Reshaping a minibinder against PRTRC system protein E

A lone tyrosine projects from a long helix of PRTRC system protein E, from Bacteroidaceae, with a methionine about one turn away on either side. This protein was the target for a 65-residue minibinder. Every structure and binding outcome described here came from computation, and none from measurement.

Target sequence: MFIEIADLMSDNDMLTLVVTKKDGIMSVSVLPKKVGLKDEAKNHLSPMVLRGTPEEIDQHFIRQVRSPLEKTIGMLTNMAVYEKSMEETIAKSKAATEAKKQEDAKKKAFTEKMKKVETLFNEKKISEAALLLKQASDMPCADKKQCEIMKSKIDVELNSGTLFVD

Starting binder sequence: DDDFFFDLPPWQKQIRKRFMRNAKKMIKKIIKELKDDDPEDVLKLIEELHQKFMKNLEEFEDADN

Modelled complex:
Amino acid sequence: MFIEIADLMSDNDMLTLVVTKKDGIMSVSVLPKKVGLKDEAKNHLSPMVLRGTPEEIDQHFIRQVRSPLEKTIGMLTNMAVYEKSMEETIAKSKAATEAKKQEDAKKKAFTEKMKKVETLFNEKKISEAALLLKQASDMPCADKKQCEIMKSKIDVELNSGTLFVD
Amino acid sequence: DDDFFFDLPPWQKQIRKRFMRNAKKMIKKIIKELKDDDPEDVLKLIEELHQKFMKNLEEFEDADN
Repeated sequence: MFIEIADLMSDNDMLTLVVTKKDGIMSVSVLPKKVGLKDEAKNHLSPMVLRGTPEEIDQHFIRQVRSPLEKTIGMLTNMAVYEKSMEETIAKSKAATEAKKQEDAKKKAFTEKMKKVETLFNEKKISEAALLLKQASDMPCADKKQCEIMKSKIDVELNSGTLFVD
Repeated sequence: DDDFFFDLPPWQKQIRKRFMRNAKKMIKKIIKELKDDDPEDVLKLIEELHQKFMKNLEEFEDADN
């Protein structure tokens, strides 16, 4: 009996058997549970019940309970896998969303700093623009191509020095 | 002469009802926790996962037939 029952169960499963006897008739209540399922306090299966003489219970028990238990434990296992997969999906998505928010904030800070660089350049404050560009280019989210383009513009103005008659 | 009695409760229905209730609670919790974010991608993945396991649940219900 217990070998057959064990074959129906996985590690950490629970099977509750309640046996009573009155006037020569036995009543056996069978209740499977999958440990770790959420909302267990509100989700109780009704027990399966077998009733008969001891000889009738011995003769019929495994044959009667095997198929319903295999099916029910399989369905409970499917539900446990679903709950775990759902939690893993949520956790990965929250981590990805937080990483994206931090990345977007860093990109926005870089974009705002480059706008200030361009403003200073257009106001002819070339040395100030160069200093702020260096700060922007040292940011970890910096777009190297954008920074190189702006540096080329600034270097032309600095090298021209005091150009202007041309 | 056979006094043997066997009562199998509607376990498939009870498990399906529990599955749906737990899925609703998890979805509500996700919407509440991610309401300030853009949850569309998460909700789409969750819908796909839900449909997959509903099909698996139906296969267990049909396996005895």

The binder's two helices lay against that tyrosine, target Tyr82, and its neighbours, while its N-terminal loop ran beside the target strand carrying Met48 to Arg51. Each round mutated the working design, meaning the best binder so far.

Round 1 tested Q14N. Binder Gln14 rested against target Leu45 and hydrogen-bonded to Ser46. The mutation tended to worsen predicted binding, and the variant could not be placed reliably. Asparagine is one carbon shorter, so its amide may have fallen short of the serine.

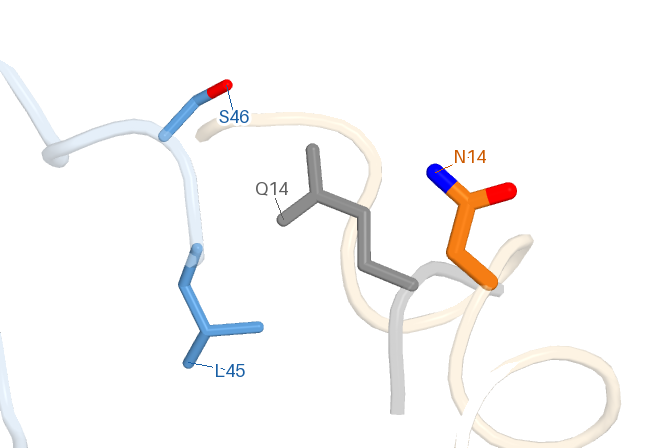
Q14N overlaid on the earlier pose, with the old side chain gray, the new one orange, and target Leu45 and Ser46 blue. These views use one predicted model apiece and draw its polar contacts as dashes; the discussion ignores those that don't recur across predictions.

Round 2 made I30M, where binder Ile30 touched target Ile90. Predicted affinity, with the working design as reference, was maintained. Methionine met the same residue, apparently an adequate hydrophobic substitute, but it was not adopted.

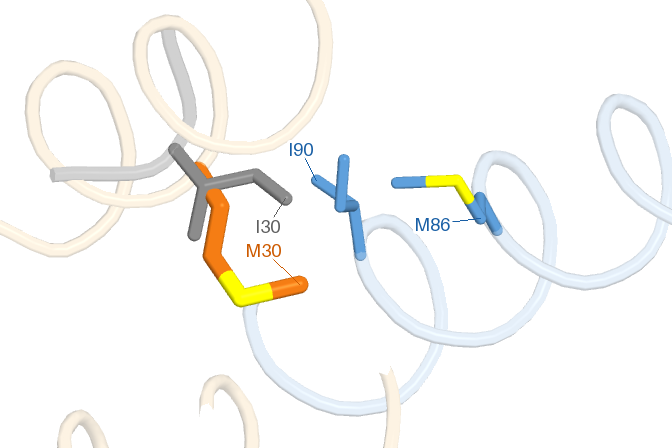
I30M beside target Met86 and Ile90.

Round 3 paired I30L, at that same contact, with L34P, at a leucine with no steady partner on the target. Against the working design, the pair was predicted to be far weaker, and no dependable pose emerged. Proline lacks a backbone amide hydrogen and may have disrupted the first helix, although neither mutation was tested alone.

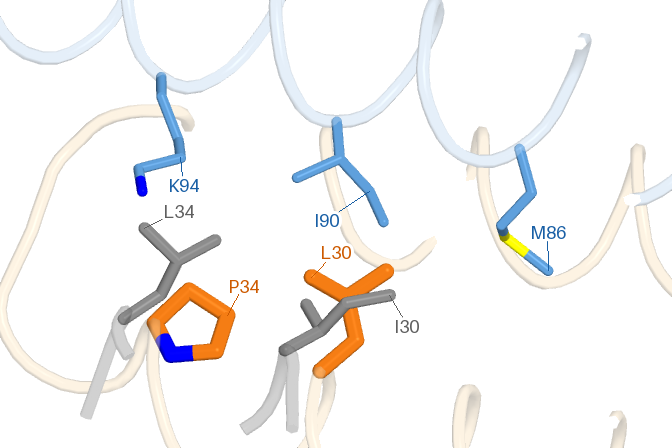
I30L and L34P overlaid on the earlier pose, with target Met86, Ile90 and Lys94.

Round 4 introduced N22F. Binder Asn22 hydrogen-bonded to target Glu83. With the mutation in place, the modelled target was engaged far better, and this variant became the working design. Phe22 lay against target Asp39, Met79, Tyr82 and Glu83. Covering this partly nonpolar patch with a broad ring was probably worth more than a hydrogen bond for which water could compete.

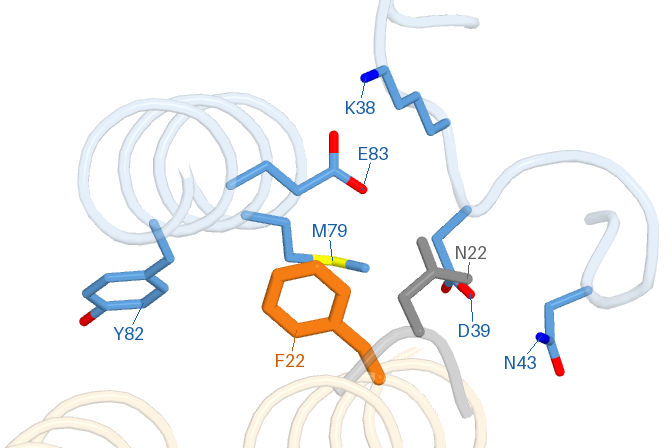
N22F among target Asp39, Met79, Tyr82 and Glu83.

Round 5 combined F4Y and F22I. Binder Phe4 touched target Leu50, Glu56, His60 and Gln64, while binder Phe22 covered the patch just described. The combination worsened predicted binding greatly and left the pose uncertain. Either an added hydroxyl at position 4 or a smaller, branched side chain at 22 could have been responsible.

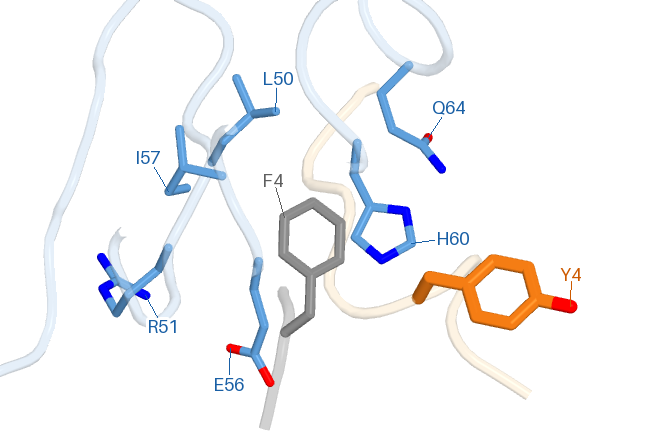
F4Y overlaid on the earlier pose, with target Leu50, Glu56, His60 and Gln64.

Round 6 reversed a charge with D3K. Binder Asp3 only grazed target Arg51 and Glu56. Computed affinity stayed level with the working design, which kept its aspartate. Lysine also just brushed the surface, probably too loosely for its charge to matter.

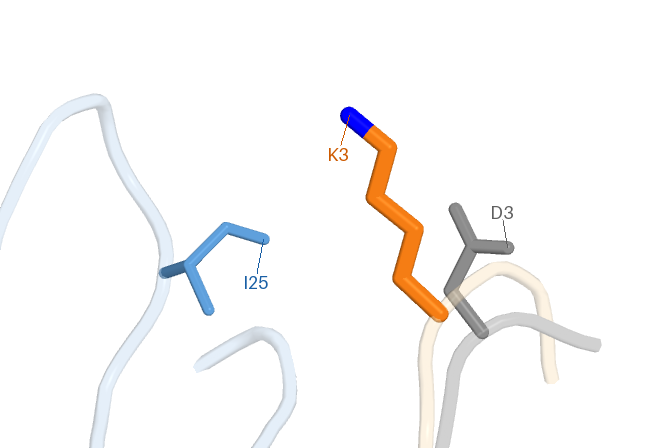
D3K near target Ile25.

Round 7 tested F22L, at the binder ring lying on target Asp39, Met79, Tyr82 and Glu83. Compared with the working design, predicted binding was weaker. Leucine kept those partners except Asp39, while binder Met26 lost touch with target Tyr82 and Glu83. Hydrophobicity alone seemed insufficient here, suggesting that the ring's size and flatness mattered.

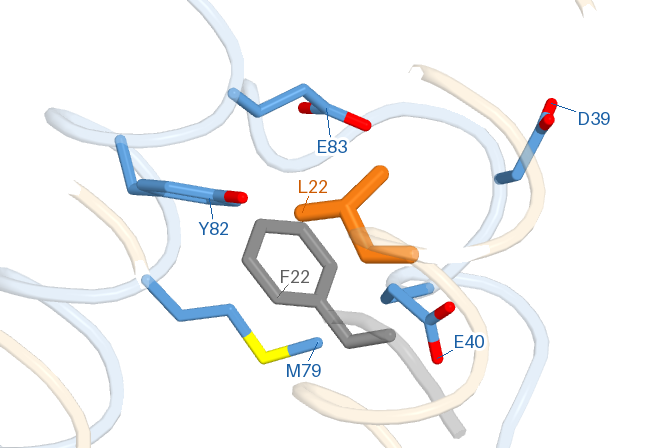
F22L among target Asp39, Met79, Tyr82 and Glu83.

Round 8 joined W11F with R18Y. Binder Trp11 sat among target Pro32, Leu45, Met48, Pro68, Leu69 and Thr72 and hydrogen-bonded to the Ser46 backbone. Binder Arg18 formed salt bridges with target Asp39 and Glu40 and touched Asn43 and Met79. With both mutations in place, the target was predicted to be engaged better, and both joined Phe22 in the working design.

Phe11 made a smaller footprint, on target Pro47, Met48 and Thr72. Tyr18 nestled among target Leu37, Ala41, Leu45, Leu76 and Met79, hydrogen-bonding to Asp39 and the Lys42 backbone. Tyrosine plausibly suited a greasy pocket with a polar rim, but the gain could be credited only to the pair.

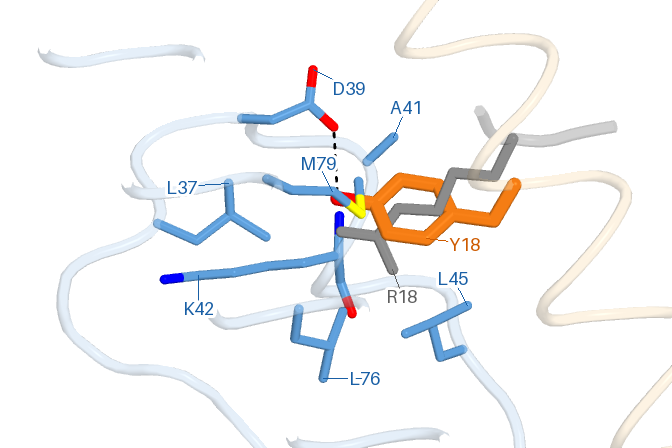
R18Y among target Leu37, Asp39, Lys42, Leu45, Leu76 and Met79.

Round 9 made P9R near the start of the first helix, where binder Pro9 by then had no lasting target contact. The mutation tended to leave predicted binding alone and was not retained. Arginine found no steady partner either, which likely explained the indifference.

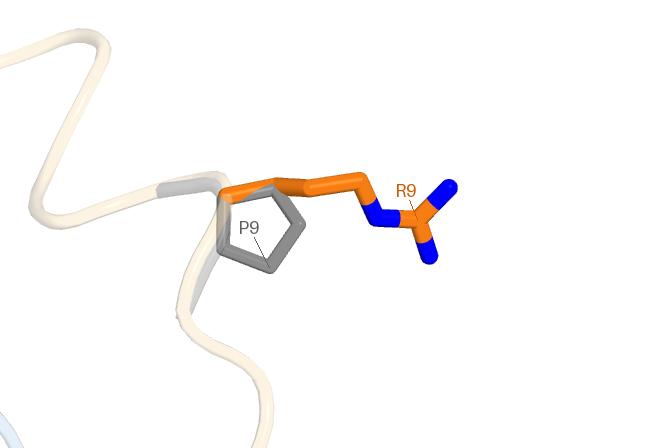
P9R, with no target residue close enough to draw.

Round 10 tried K25S. Binder Lys25 formed a salt bridge with target Asp39. Predicted affinity decreased relative to the working design. Serine scarcely reached the aspartate, and binder Tyr18 lost packing against target Asp39 and Ala41. The long, positive lysine may have steadied this stretch of the target around the tyrosine.

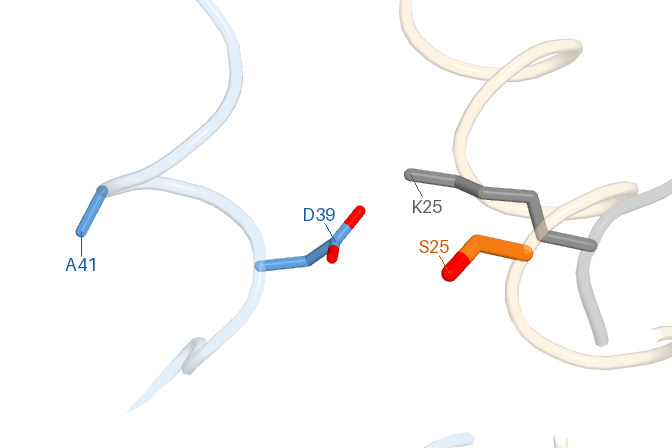
K25S beside target Asp39 and Ala41.

Round 11 placed K52I in the second helix. Binder Lys52 leaned on target Tyr82 and hydrogen-bonded to it through the backbone. Against the working design, modelled binding was weaker. Isoleucine kept the packing but lost the bond, perhaps because branching close to the backbone shifted the local fit.

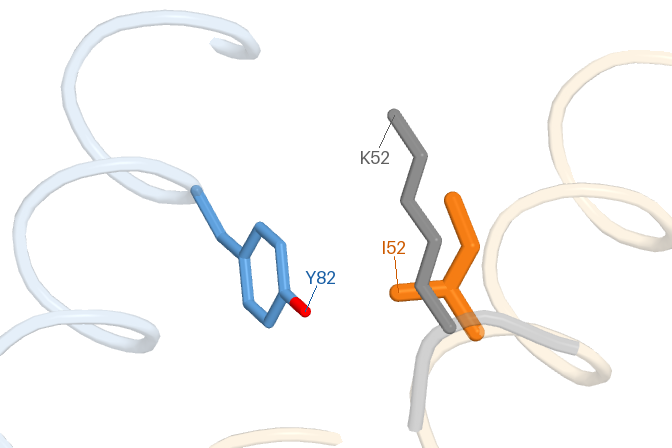
K52I beside target Tyr82.

Round 12 tested I15L, where binder Ile15 touched target Leu45 and Thr72. With leucine in place, the target was expected to be engaged less well than by the working design. Leucine kept both contacts and added target Met75, but binder Tyr18 lost target Leu37 and Leu76. A change of shape alone may thus have unsettled a neighbour one helical turn away.

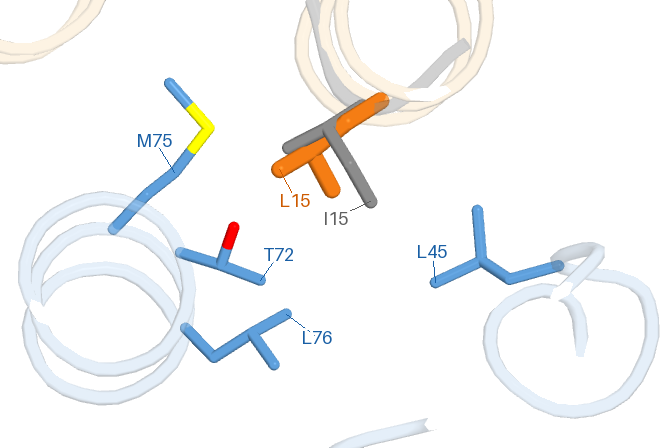
I15L among target Leu45, Thr72, Met75 and Leu76.

Round 13 combined K25S with D64L. Binder Lys25 paired with target Asp39, whereas binder Asp64 had no stable contact. Together the mutations worsened predicted binding greatly. Ser25 only skimmed target Asp39, Leu64 only skimmed target Lys71, and binder Tyr18 lost its hydrogen bond to the aspartate. The missing salt bridge probably contributed, though the contacts did not clearly explain the size of the drop.

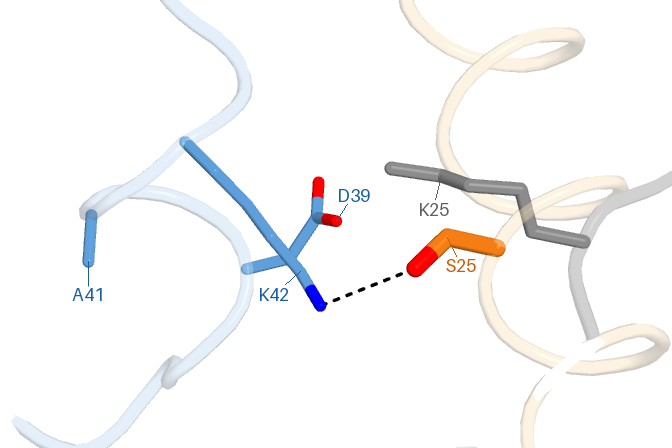
K25S near target Asp39, Ala41 and Lys42.

Round 14 introduced E33M. Binder Glu33 lay against target Ile90 and Lys94, forming a salt bridge with the latter. Computed affinity fell far below that of the working design. Methionine retained only the Ile90 contact. Losing the charge pair was the likeliest cause, although distant contacts shifted too.

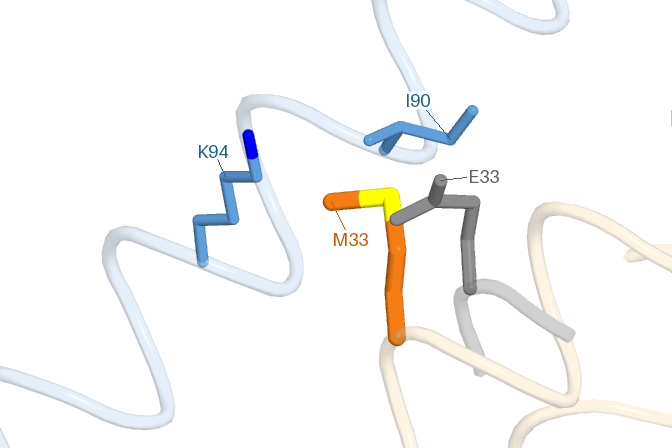
E33M beside target Ile90 and Lys94.

Round 15 paired N56D with D64L. Binder Asn56 touched target Met75 and hydrogen-bonded to Asn78, while binder Asp64 lacked a regular partner. The variant was predicted to be about equivalent to the working design and was not carried forward. Asp56 hydrogen-bonded to target Asn78 and Tyr82, binder Lys52 lost its bond to that tyrosine, and Leu64 found no steady contact. The gains and losses may have cancelled.

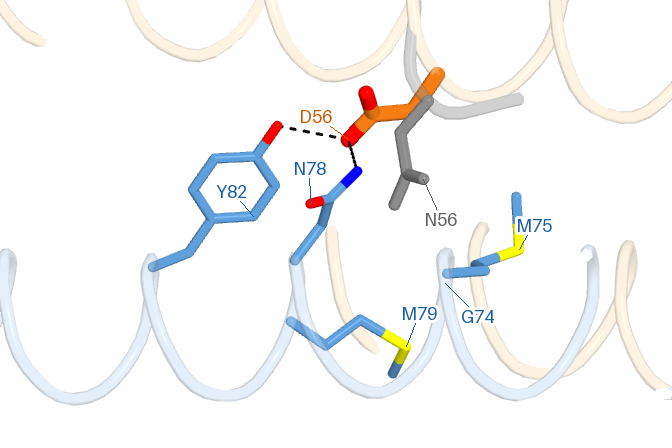
N56D among target Met75, Asn78 and Tyr82.

Round 16 joined F4W with K25S. Binder Phe4 rested on target Leu50, Glu56, Ile57, His60 and Gln64, and binder Lys25 bridged to target Asp39. With both mutations in place, the modelled target was engaged worse than by the working design. Trp4 lost target Ile57 and a backbone hydrogen bond to Glu56, and Ser25 had no lasting partner. Since K25S alone had already lowered predicted binding, the tryptophan's effect remained unclear.

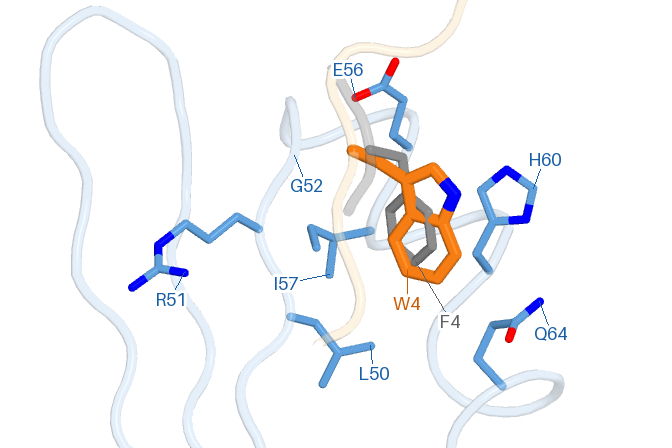
F4W among target Leu50, Glu56, Ile57, His60 and Gln64.

The best design overall came from round 8 and carried W11F, R18Y and N22F. It was predicted to bind far better than the starting design, with a confidently modelled interface.

Final binder sequence: DDDFFFDLPPFQKQIRKYFMRFAKKMIKKIIKELKDDDPEDVLKLIEELHQKFMKNLEEFEDADN

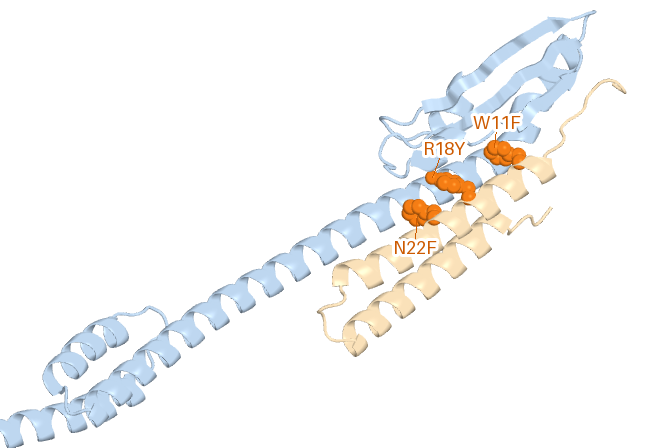
The whole final complex, with the target pale blue, the binder pale orange, and side chains that differ from the start as orange spheres.

For this target, the predictions favored an aromatic face on the binder's first helix. The clearest case was phenylalanine at 22, over target Asp39, Met79 and Glu83, where it outperformed asparagine and leucine. Tyrosine at 18 and phenylalanine at 11 were favored as a pair. Beside them, the models preferred isoleucine at 15 and glutamine at 14, the latter reaching target Ser46. They also favored complementary charges farther along the helix, with lysine at 25 facing target Asp39 and glutamate at 33 facing target Lys94. Binder Phe4 and Phe6 covered the area around target Leu50, while binder Lys52 and Phe53 met target Tyr82, though of these only Lys52 was tested alone.

The predictions were indifferent to the substitutions tried at binder positions 3 and 9, and to methionine at 30. They argued against removing either salt bridge, shortening residue 14, giving up the ring at 22, or putting leucine at 15 or isoleucine at 52, and, less certainly, against proline at 34 in the first helix.